Mutating an antibody Fv against an MbcA/ParS/Xre antitoxin

The surface covered by the starting binder had two parts: the target's N-terminal loop, which offered aromatic side chains and an accessible backbone, and a largely helical patch where hydrophobic residues lay among acidic ones. The target was an MbcA/ParS/Xre antitoxin family protein from Gammaproteobacteria, possibly a single domain of it. Every structure and every verdict on binding here came from computation, not from experiment.

Target sequence: MFDYSDPQYKELFALATEVLGSSEMAVAWMNGPALGLNGSRPIDLIFGPNSAEDVKALLDRMHYGIYH

Starting Fv: VH: EVQLVESGGGLVQPGRSLRLSCTASGFTFDYYWIDWVRQAPGKGLEWVAEIDSLSKYGHTEYAESVKGRFTISRDDSKSIVYLQMNSLRTEDTALYYCTRMEIGVDEDGPIIYMDVWGKGTTVTVSS VL: DIQMTQSPSSVSASVGDRVTITCRASQSIDTYLNWYQQKPGKAPKLLIYKASTLQSGVPSRFSGSGSGTDFTLTISSLQPEDFASYFCQQSYTSPVTFGGGTKVEME

The predicted pose of the binder on its target:
Amino acid sequence: MFDYSDPQYKELFALATEVLGSSEMAVAWMNGPALGLNGSRPIDLIFGPNSAEDVKALLDRMHYGIYH
Amino acid sequence: EVQLVESGGGLVQPGRSLRLSCTASGFTFDYYWIDWVRQAPGKGLEWVAEIDSLSKYGHTEYAESVKGRFTISRDDSKSIVYLQMNSLRTEDTALYYCTRMEIGVDEDGPIIYMDVWGKGTTVTVSS
Amino acid sequence: DIQMTQSPSSVSASVGDRVTITCRASQSIDTYLNWYQQKPGKAPKLLIYKASTLQSGVPSRFSGSGSGTDFTLTISSLQPEDFASYFCQQSYTSPVTFGGGTKVEME
């Protein structure tokens, strides 16, 4: 179910913190429904097989938009 | 007040079934993972099963000792989690707790803990 | 699975004593370790999460430390309500696993 030794968790967490500006904002975002994930909570998708890729894709889009 | 209340325990013979219920109140049930943890008499704590918080994905996980025999499910409209226990064995004898799994993040990254526990319901499997 | 080994399995102590309980993980779990208190006939109660952060409402006489594989729970001055069993739990990877417990009992 969850595995913090998987570098993907750490990478997604770090990206969310960077994109959102703080770990507190990343926590709030991960625990609440996200429109970009069809109303799913990012934290639920990060633990699911294949669904972590949707979280990464959303964060990448948000990150790109901040710098461009 | 945040609460979890288990029910449905009892005395049953090996090979029989029971369904445990865990009723939640005082919090936004839909956002929380719910786990079952059991404690055999005089023993430590053993994780049993988990159901995540979203109806869209609804992932479940089971301990190897119960996989194929136990099924966890939830009814978010009633704020209830169920544990269907089939083919019960004497080694399933325990006090069964439901717990709320908090998943969060602080400045250092993700954290996971069980912050709310019920009082438990006793399952005794004996001839 | 990550195995959690607690020691001692029991300790006899008096009110006012400093009590230290240790927990060792079979592999590094960074700081993803929780401590629970369980009084006889009661459900476990979260005391400490992420190795050292006190849960709301937990008295400051409780403290936790450690990272990697070795962790400690310390009660700086034991109170009558602290006679209980204490369990560590790793939350680094599924399935969560608990230590075998440490019973703190009156001398």

Binder residues are marked HC (heavy chain) or LC (light chain), and unmarked residues belong to the target. Numbering is sequential along each chain and follows no antibody scheme.

In the starting model, CDR-L3 ran alongside the target's N-terminal loop, with backbone hydrogen bonds from LC Tyr92 to Tyr4 and from LC Ser94 to Phe2. HC Trp33 and HC Ser53 hydrogen-bonded to Asp44, while CDR-H3 set HC Ile103 against Ile43 and HC Val105 against Phe13, Val27 and Met30. Each mutant was made from, and compared with, the best design so far, called the incumbent.

HC Tyr31→Val + HC Pro110→Ile ranked far worse than the starting design. HC Tyr31 had only grazed Pro33 and Arg41, whereas HC Pro110 had rested against Tyr4. The mutant could not be placed reliably on the target. Proline restricts the backbone, so its loss may have unsettled CDR-H3, but the two mutations were not separated.

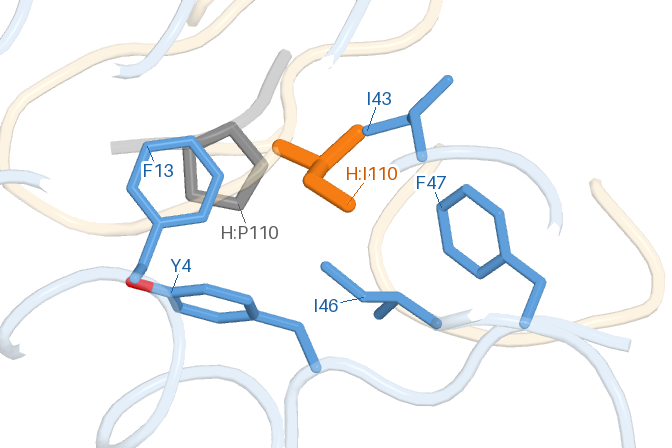
HC Pro110→Ile overlaid on the incumbent's pose, with the old side chain gray, the new one orange, and target residues including Tyr4, Phe13 and Ile43 blue. Dashes in these pictures mark polar contacts in a single prediction; a bond that most other predictions lack is treated as absent in the text.

HC Trp33→Leu + HC Ile103→Val was predicted to bind far worse. The tryptophan in CDR-H1 had hydrogen-bonded to Asp44, and the isoleucine had lain against Ile43. Both replacements were smaller and may have left this patch underfilled, though there was no dependable model of the complex to check.

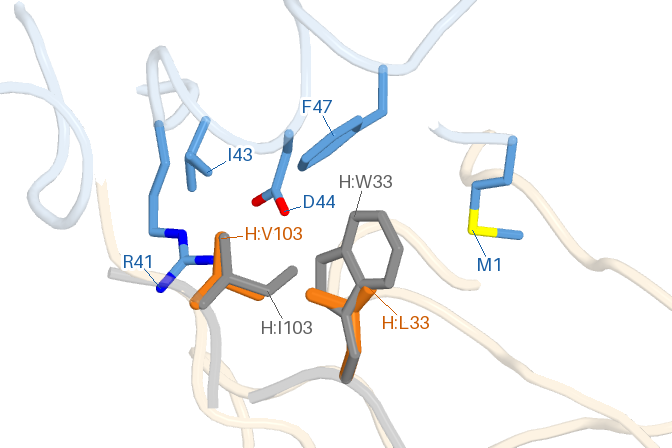
HC Trp33→Leu + HC Ile103→Val overlaid on the incumbent's pose, near target Arg41, Ile43 and Asp44.

HC Leu54→Asn + LC Tyr92→Val was predicted to be neutral and was not kept. In CDR-H2, HC Asn54 leaned on Leu45 where the leucine had touched Asp44. LC Val92 gave up contact with Ser5 but retained both its packing and its backbone hydrogen bond with Tyr4, suggesting that the aromatic ring was dispensable.

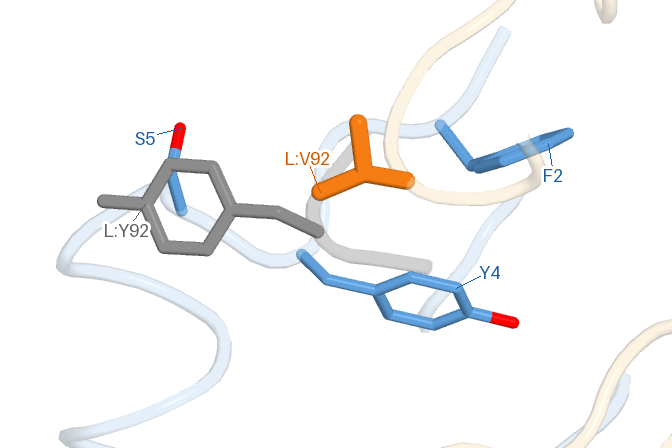
LC Tyr92→Val beside target Phe2, Tyr4 and Ser5.

With HC Trp33→Leu + HC Leu54→Lys, predicted binding was weaker. Both original side chains had met Asp44. A lysine might in principle pair with that carboxylate, but the mutant's placement was too uncertain to show any such pairing.

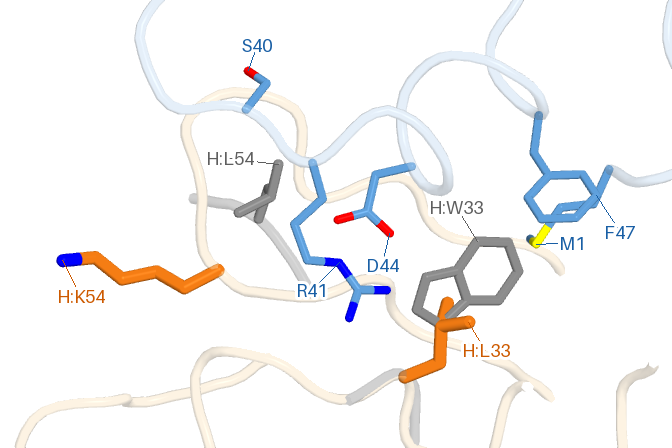
HC Trp33→Leu + HC Leu54→Lys overlaid on the incumbent's pose, near target Ser40, Arg41 and Asp44.

HC Pro110→Asp + LC Tyr32→Trp made the modelled interface deteriorate sharply. The original residues, from CDR-H3 and CDR-L1, had both pressed against Tyr4, and no trustworthy pose remained without them. A charge beside that ring or crowding by the larger indole could each have been responsible.

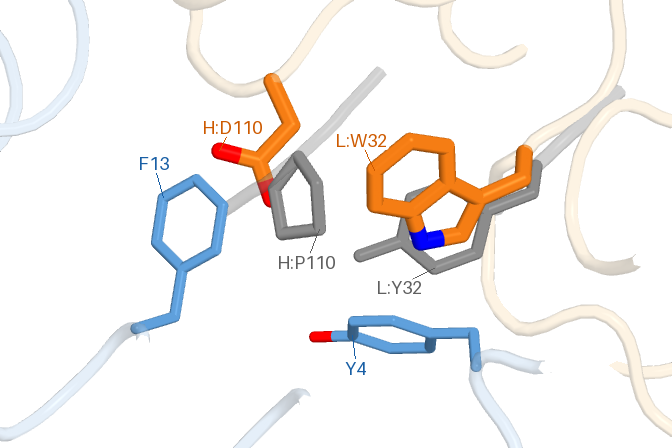
HC Pro110→Asp + LC Tyr32→Trp overlaid on the incumbent's pose, with target Tyr4 and Phe13.

LC Thr93→Ser + LC Ser94→Tyr was predicted to be strongly deleterious. LC Thr93 had touched and hydrogen-bonded to Asp3. LC Ser94 had nestled against Met1 and Phe2, bonding to the Phe2 backbone through its hydroxyl as well as its main chain. The new contacts could not be established, but tyrosine carries its hydroxyl much farther out and probably could not reproduce that fit.

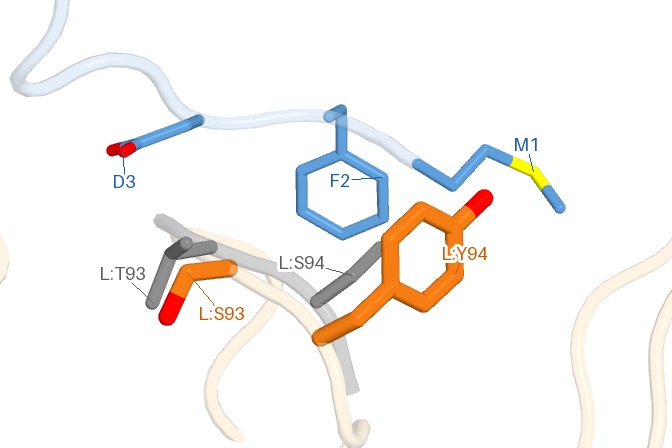
LC Thr93→Ser + LC Ser94→Tyr overlaid on the incumbent's pose, with target Met1, Phe2 and Asp3.

HC Lys56→Pro + LC Ser94→Arg ranked far worse. HC Lys56 had only brushed Asn38, while the serine had sat close against the N-terminal loop. No convincing complex emerged. Arginine may have been too long for the serine's place, although proline could also have distorted CDR-H2.

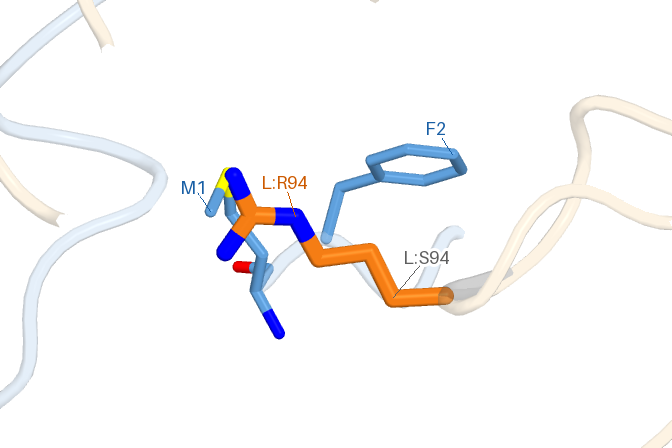
LC Ser94→Arg overlaid on the incumbent's pose, with target Met1 and Phe2.

HC Asp106→Tyr + LC Thr93→Ser left predicted binding about the same, so the incumbent stayed. HC residue 106 skimmed Val27 with either side chain. LC Ser93 still touched Asp3 but no longer hydrogen-bonded to it, and the bond from HC Trp33 to Asp44 also disappeared. Neither bond therefore seemed essential, and the tolerance of LC Ser93 pointed to LC Ser94→Tyr as the likelier problem in the earlier pair.

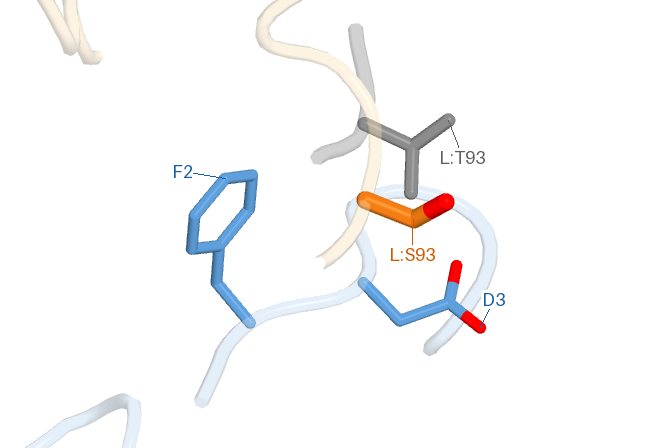
LC Thr93→Ser beside target Phe2 and Asp3.

LC Tyr92→Lys + LC Ser94→Trp was predicted to bind worse. These positions had paired with the backbone of Tyr4 and Phe2, and the mutant had no well-defined pose. The result again suggested limited room at LC position 94, though the lysine may have contributed.

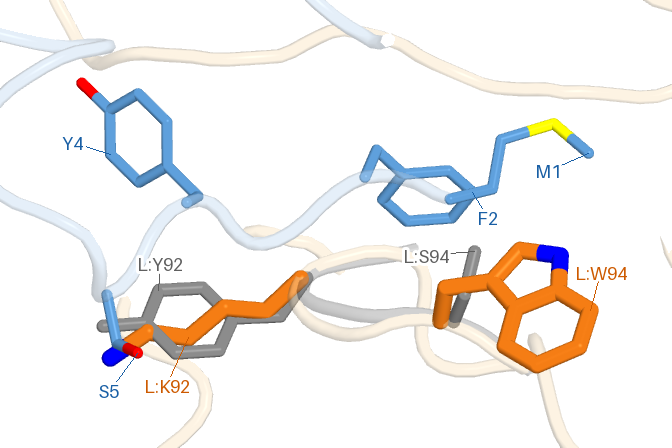
LC Tyr92→Lys + LC Ser94→Trp overlaid on the incumbent's pose, with target Met1, Phe2, Tyr4 and Ser5.

HC Ser53→Asn + LC Tyr92→Arg ranked worse. The serine had hydrogen-bonded to Asp44 and the tyrosine had covered Tyr4 and Ser5, but the model was too uncertain to assign contacts to their replacements. A long cationic side chain may have suited LC position 92 poorly, though neither lysine nor arginine was tried alone.

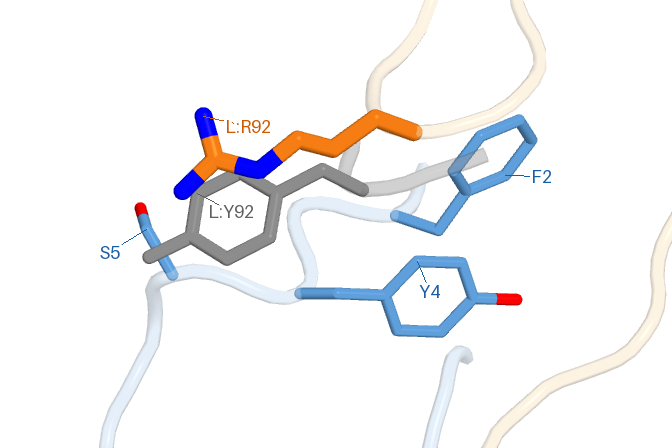
LC Tyr92→Arg with target Phe2, Tyr4 and Ser5.

HC Leu54→Asn + HC Gly104→Leu ranked better and became the incumbent. HC Asn54 exchanged the leucine's contact with Asp44 for packing on Leu45 and a hydrogen bond to Ser40, a plausible role for a small amide at a polar edge. HC Leu104 lightly touched Asn31, as the glycine had, and just reached Arg41. Elsewhere, HC His59 met Met1 and LC Ser94 bonded to the Met1 backbone, while HC Trp33 lost its bond to Asp44. Since HC Asn54 had also appeared in a neutral pair, the gain could not be assigned to it alone.

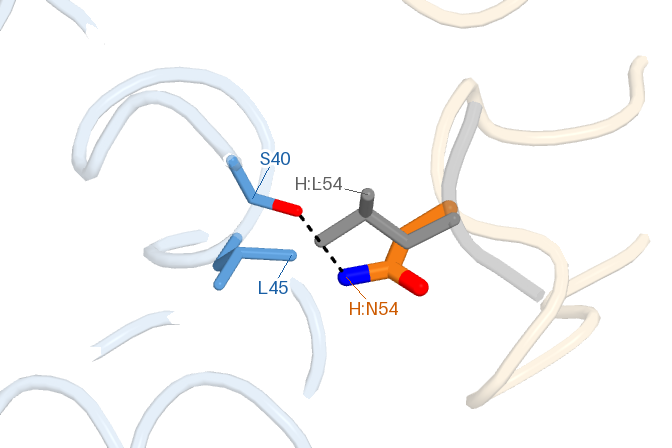
HC Leu54→Asn near target Ser40 and Leu45, with the previous binder overlaid on the new pose.

HC Tyr31→Val + HC Ile103→Val ranked level with the new incumbent and was set aside. HC residue 31 stayed peripheral, grazing Asp44 but no longer Gly39. HC Val103 kept the isoleucine's backbone hydrogen bond to Arg41 but lost its packing on Ile43, and the bond from HC Asn54 to Ser40 went too. That valine was tolerated here cast suspicion on HC Trp33→Leu in their earlier pairing.

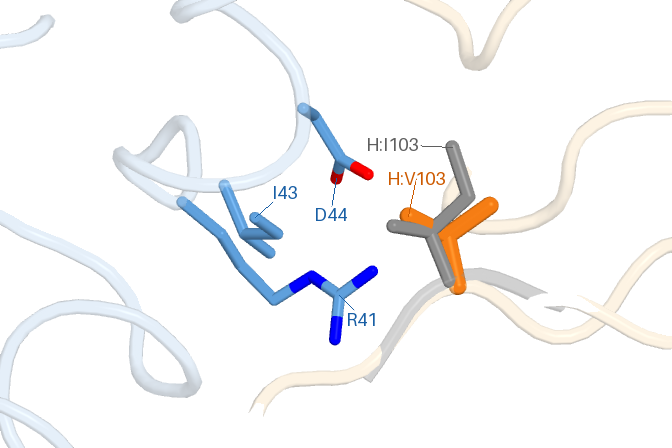
HC Ile103→Val with target Arg41, Ile43 and Asp44.

With HC Trp33→Leu + LC Thr93→Ser, the modelled interface deteriorated. In this incumbent the tryptophan lay against Met1 and Phe2, whereas leucine made no lasting contact. LC Ser93 still touched Asp3 but lacked the threonine's bond to the Phe2 backbone. HC Pro110 gained contacts with Tyr4 and Ile43, but HC Tyr57 left Ser51 and LC Ser94 lost its bond to Met1. As LC Ser93 had been tolerated before, losing the large indole was the likelier cause.

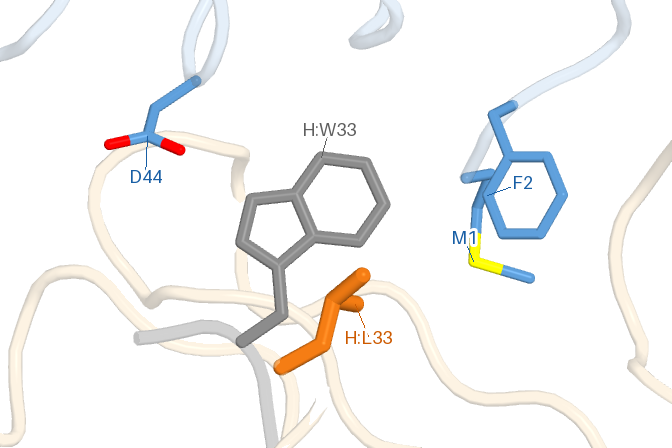
HC Trp33→Leu with target Met1, Phe2 and Asp44.

HC Tyr57→His + HC Ile103→Trp was predicted to be deleterious. From CDR-H2, HC Tyr57 had stretched across Leu45, Ser51 and Asp54, hydrogen-bonding to the last, and the shorter histidine held none of these. HC Trp103 reached Phe47 but surrendered the Ile43 packing and the backbone bond to Arg41. Other CDR-H3 residues gained contacts with Tyr4, Tyr9 and Phe13, while the binder lost contacts at Met1 and Ser5. Either mutation could have accounted for the decline.

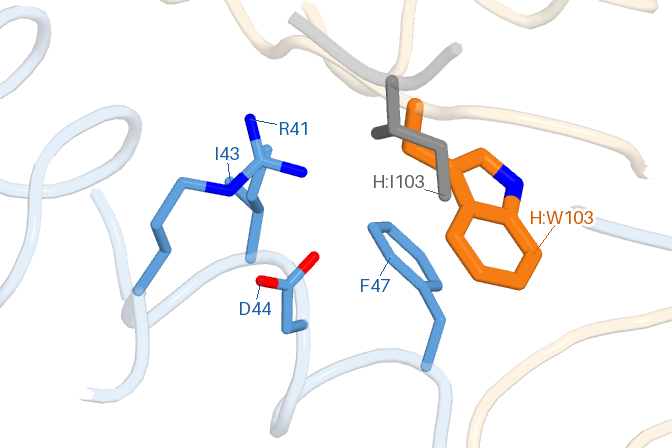
HC Ile103→Trp with target Arg41, Ile43, Asp44 and Phe47.

For HC Ile112→Val + LC Tyr92→Val, predicted binding was stronger, and both mutations were carried forward. In CDR-H3, HC Val112 packed against Tyr4 where the isoleucine had met Phe2. LC Val92 preserved the backbone bond to Tyr4 and the contacts with Tyr4 and Ser5. HC Trp33 regained its bond to Asp44 and packed against it, although HC Pro110 left Phe47, HC His59 left Met1, and LC Ser94 lost its bond to Met1. The smaller side chains may have settled more comfortably around Tyr4, but their separate effects were unresolved.

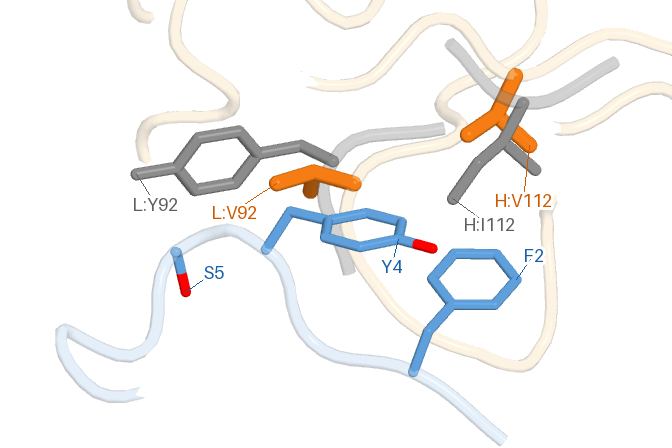
HC Ile112→Val + LC Tyr92→Val with target Phe2, Tyr4 and Ser5.

HC Phe29→Asp + HC Met101→Lys improved the modelled interface, and this mutant became the incumbent. HC residue 29, in CDR-H1, had no persistent target contact before or after. In CDR-H3, the methionine had likewise made none, and HC Lys101 only brushed Phe2. HC Tyr31 gained packing on Arg41, while HC Trp33 lost packing on Phe2 and Asp44, and HC Tyr57 on Asn50. These contacts did not explain the improvement.

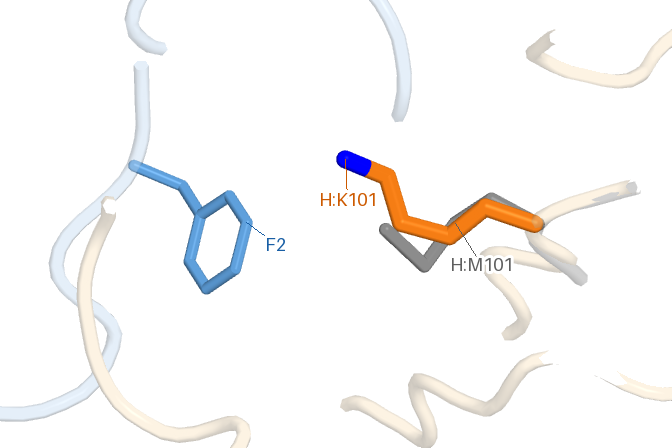
HC Met101→Lys near target Phe2.

HC Trp33→Leu + LC Pro95→Ser was predicted to bind far worse. Leucine lost the tryptophan's bond to Asp44 and found no stable partner, while LC Ser95 grazed Met1 where the proline had had no regular contact. The binder shifted on the target: HC Tyr31 moved from Pro33 and Arg41 to Asn31, HC Lys56 left Asn38, and HC Asp52 formed a salt bridge with Arg41. Every mutant carrying HC Leu33 had ranked worse, though here removing the proline may also have loosened CDR-L3.

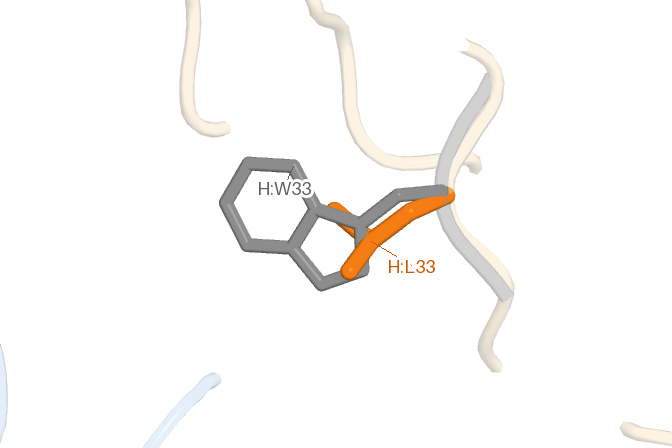
HC Trp33→Leu, with the previous binder overlaid on the new pose and no target residue near enough to draw.

The best design overall carried HC Phe29→Asp + HC Leu54→Asn + HC Met101→Lys + HC Gly104→Leu + HC Ile112→Val + LC Tyr92→Val. It ranked far better than the start, and its interface was predicted with moderate confidence.

Final Fv: VH: EVQLVESGGGLVQPGRSLRLSCTASGFTDDYYWIDWVRQAPGKGLEWVAEIDSNSKYGHTEYAESVKGRFTISRDDSKSIVYLQMNSLRTEDTALYYCTRKEILVDEDGPIVYMDVWGKGTTVTVSS VL: DIQMTQSPSSVSASVGDRVTITCRASQSIDTYLNWYQQKPGKAPKLLIYKASTLQSGVPSRFSGSGSGTDFTLTISSLQPEDFASYFCQQSVTSPVTFGGGTKVEME

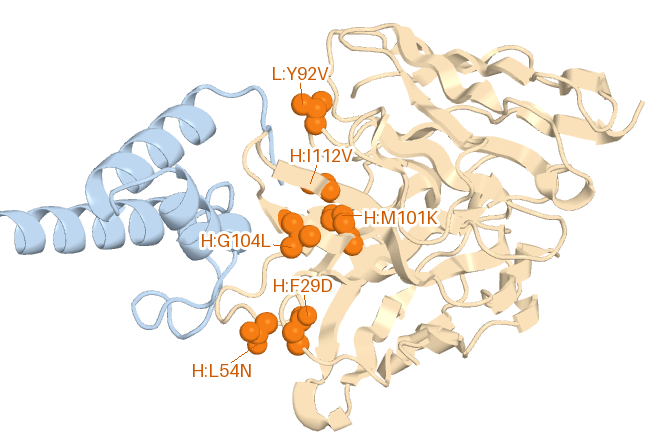
The whole final complex, with the target pale blue, the binder pale orange, and side chains that differ from the start as orange spheres.

Taken together, the predictions favored a binder that paired CDR-L3 with the backbone of target Phe2 and Tyr4 and surrounded their rings with nonpolar surface. That meant a small serine at LC 94, with LC Val96 against Phe2, and LC Tyr32, HC Pro110 and compact valines at LC 92 and HC 112 around Tyr4. Toward the helical patch, they favored a large aromatic at HC 33, apparently more for its bulk than for its intermittent bond to Asp44. The best model also had a tyrosine at HC 57 long enough to reach Asp54, and branched aliphatic residues at HC 103 and HC 105 beside Ile43 and Met30.

Because mutations came in pairs, what to avoid remained an inference. The predictions disfavored designs with leucine at HC 33, a bulky residue at LC 94, lysine or arginine at LC 92, or a replacement for HC Pro110.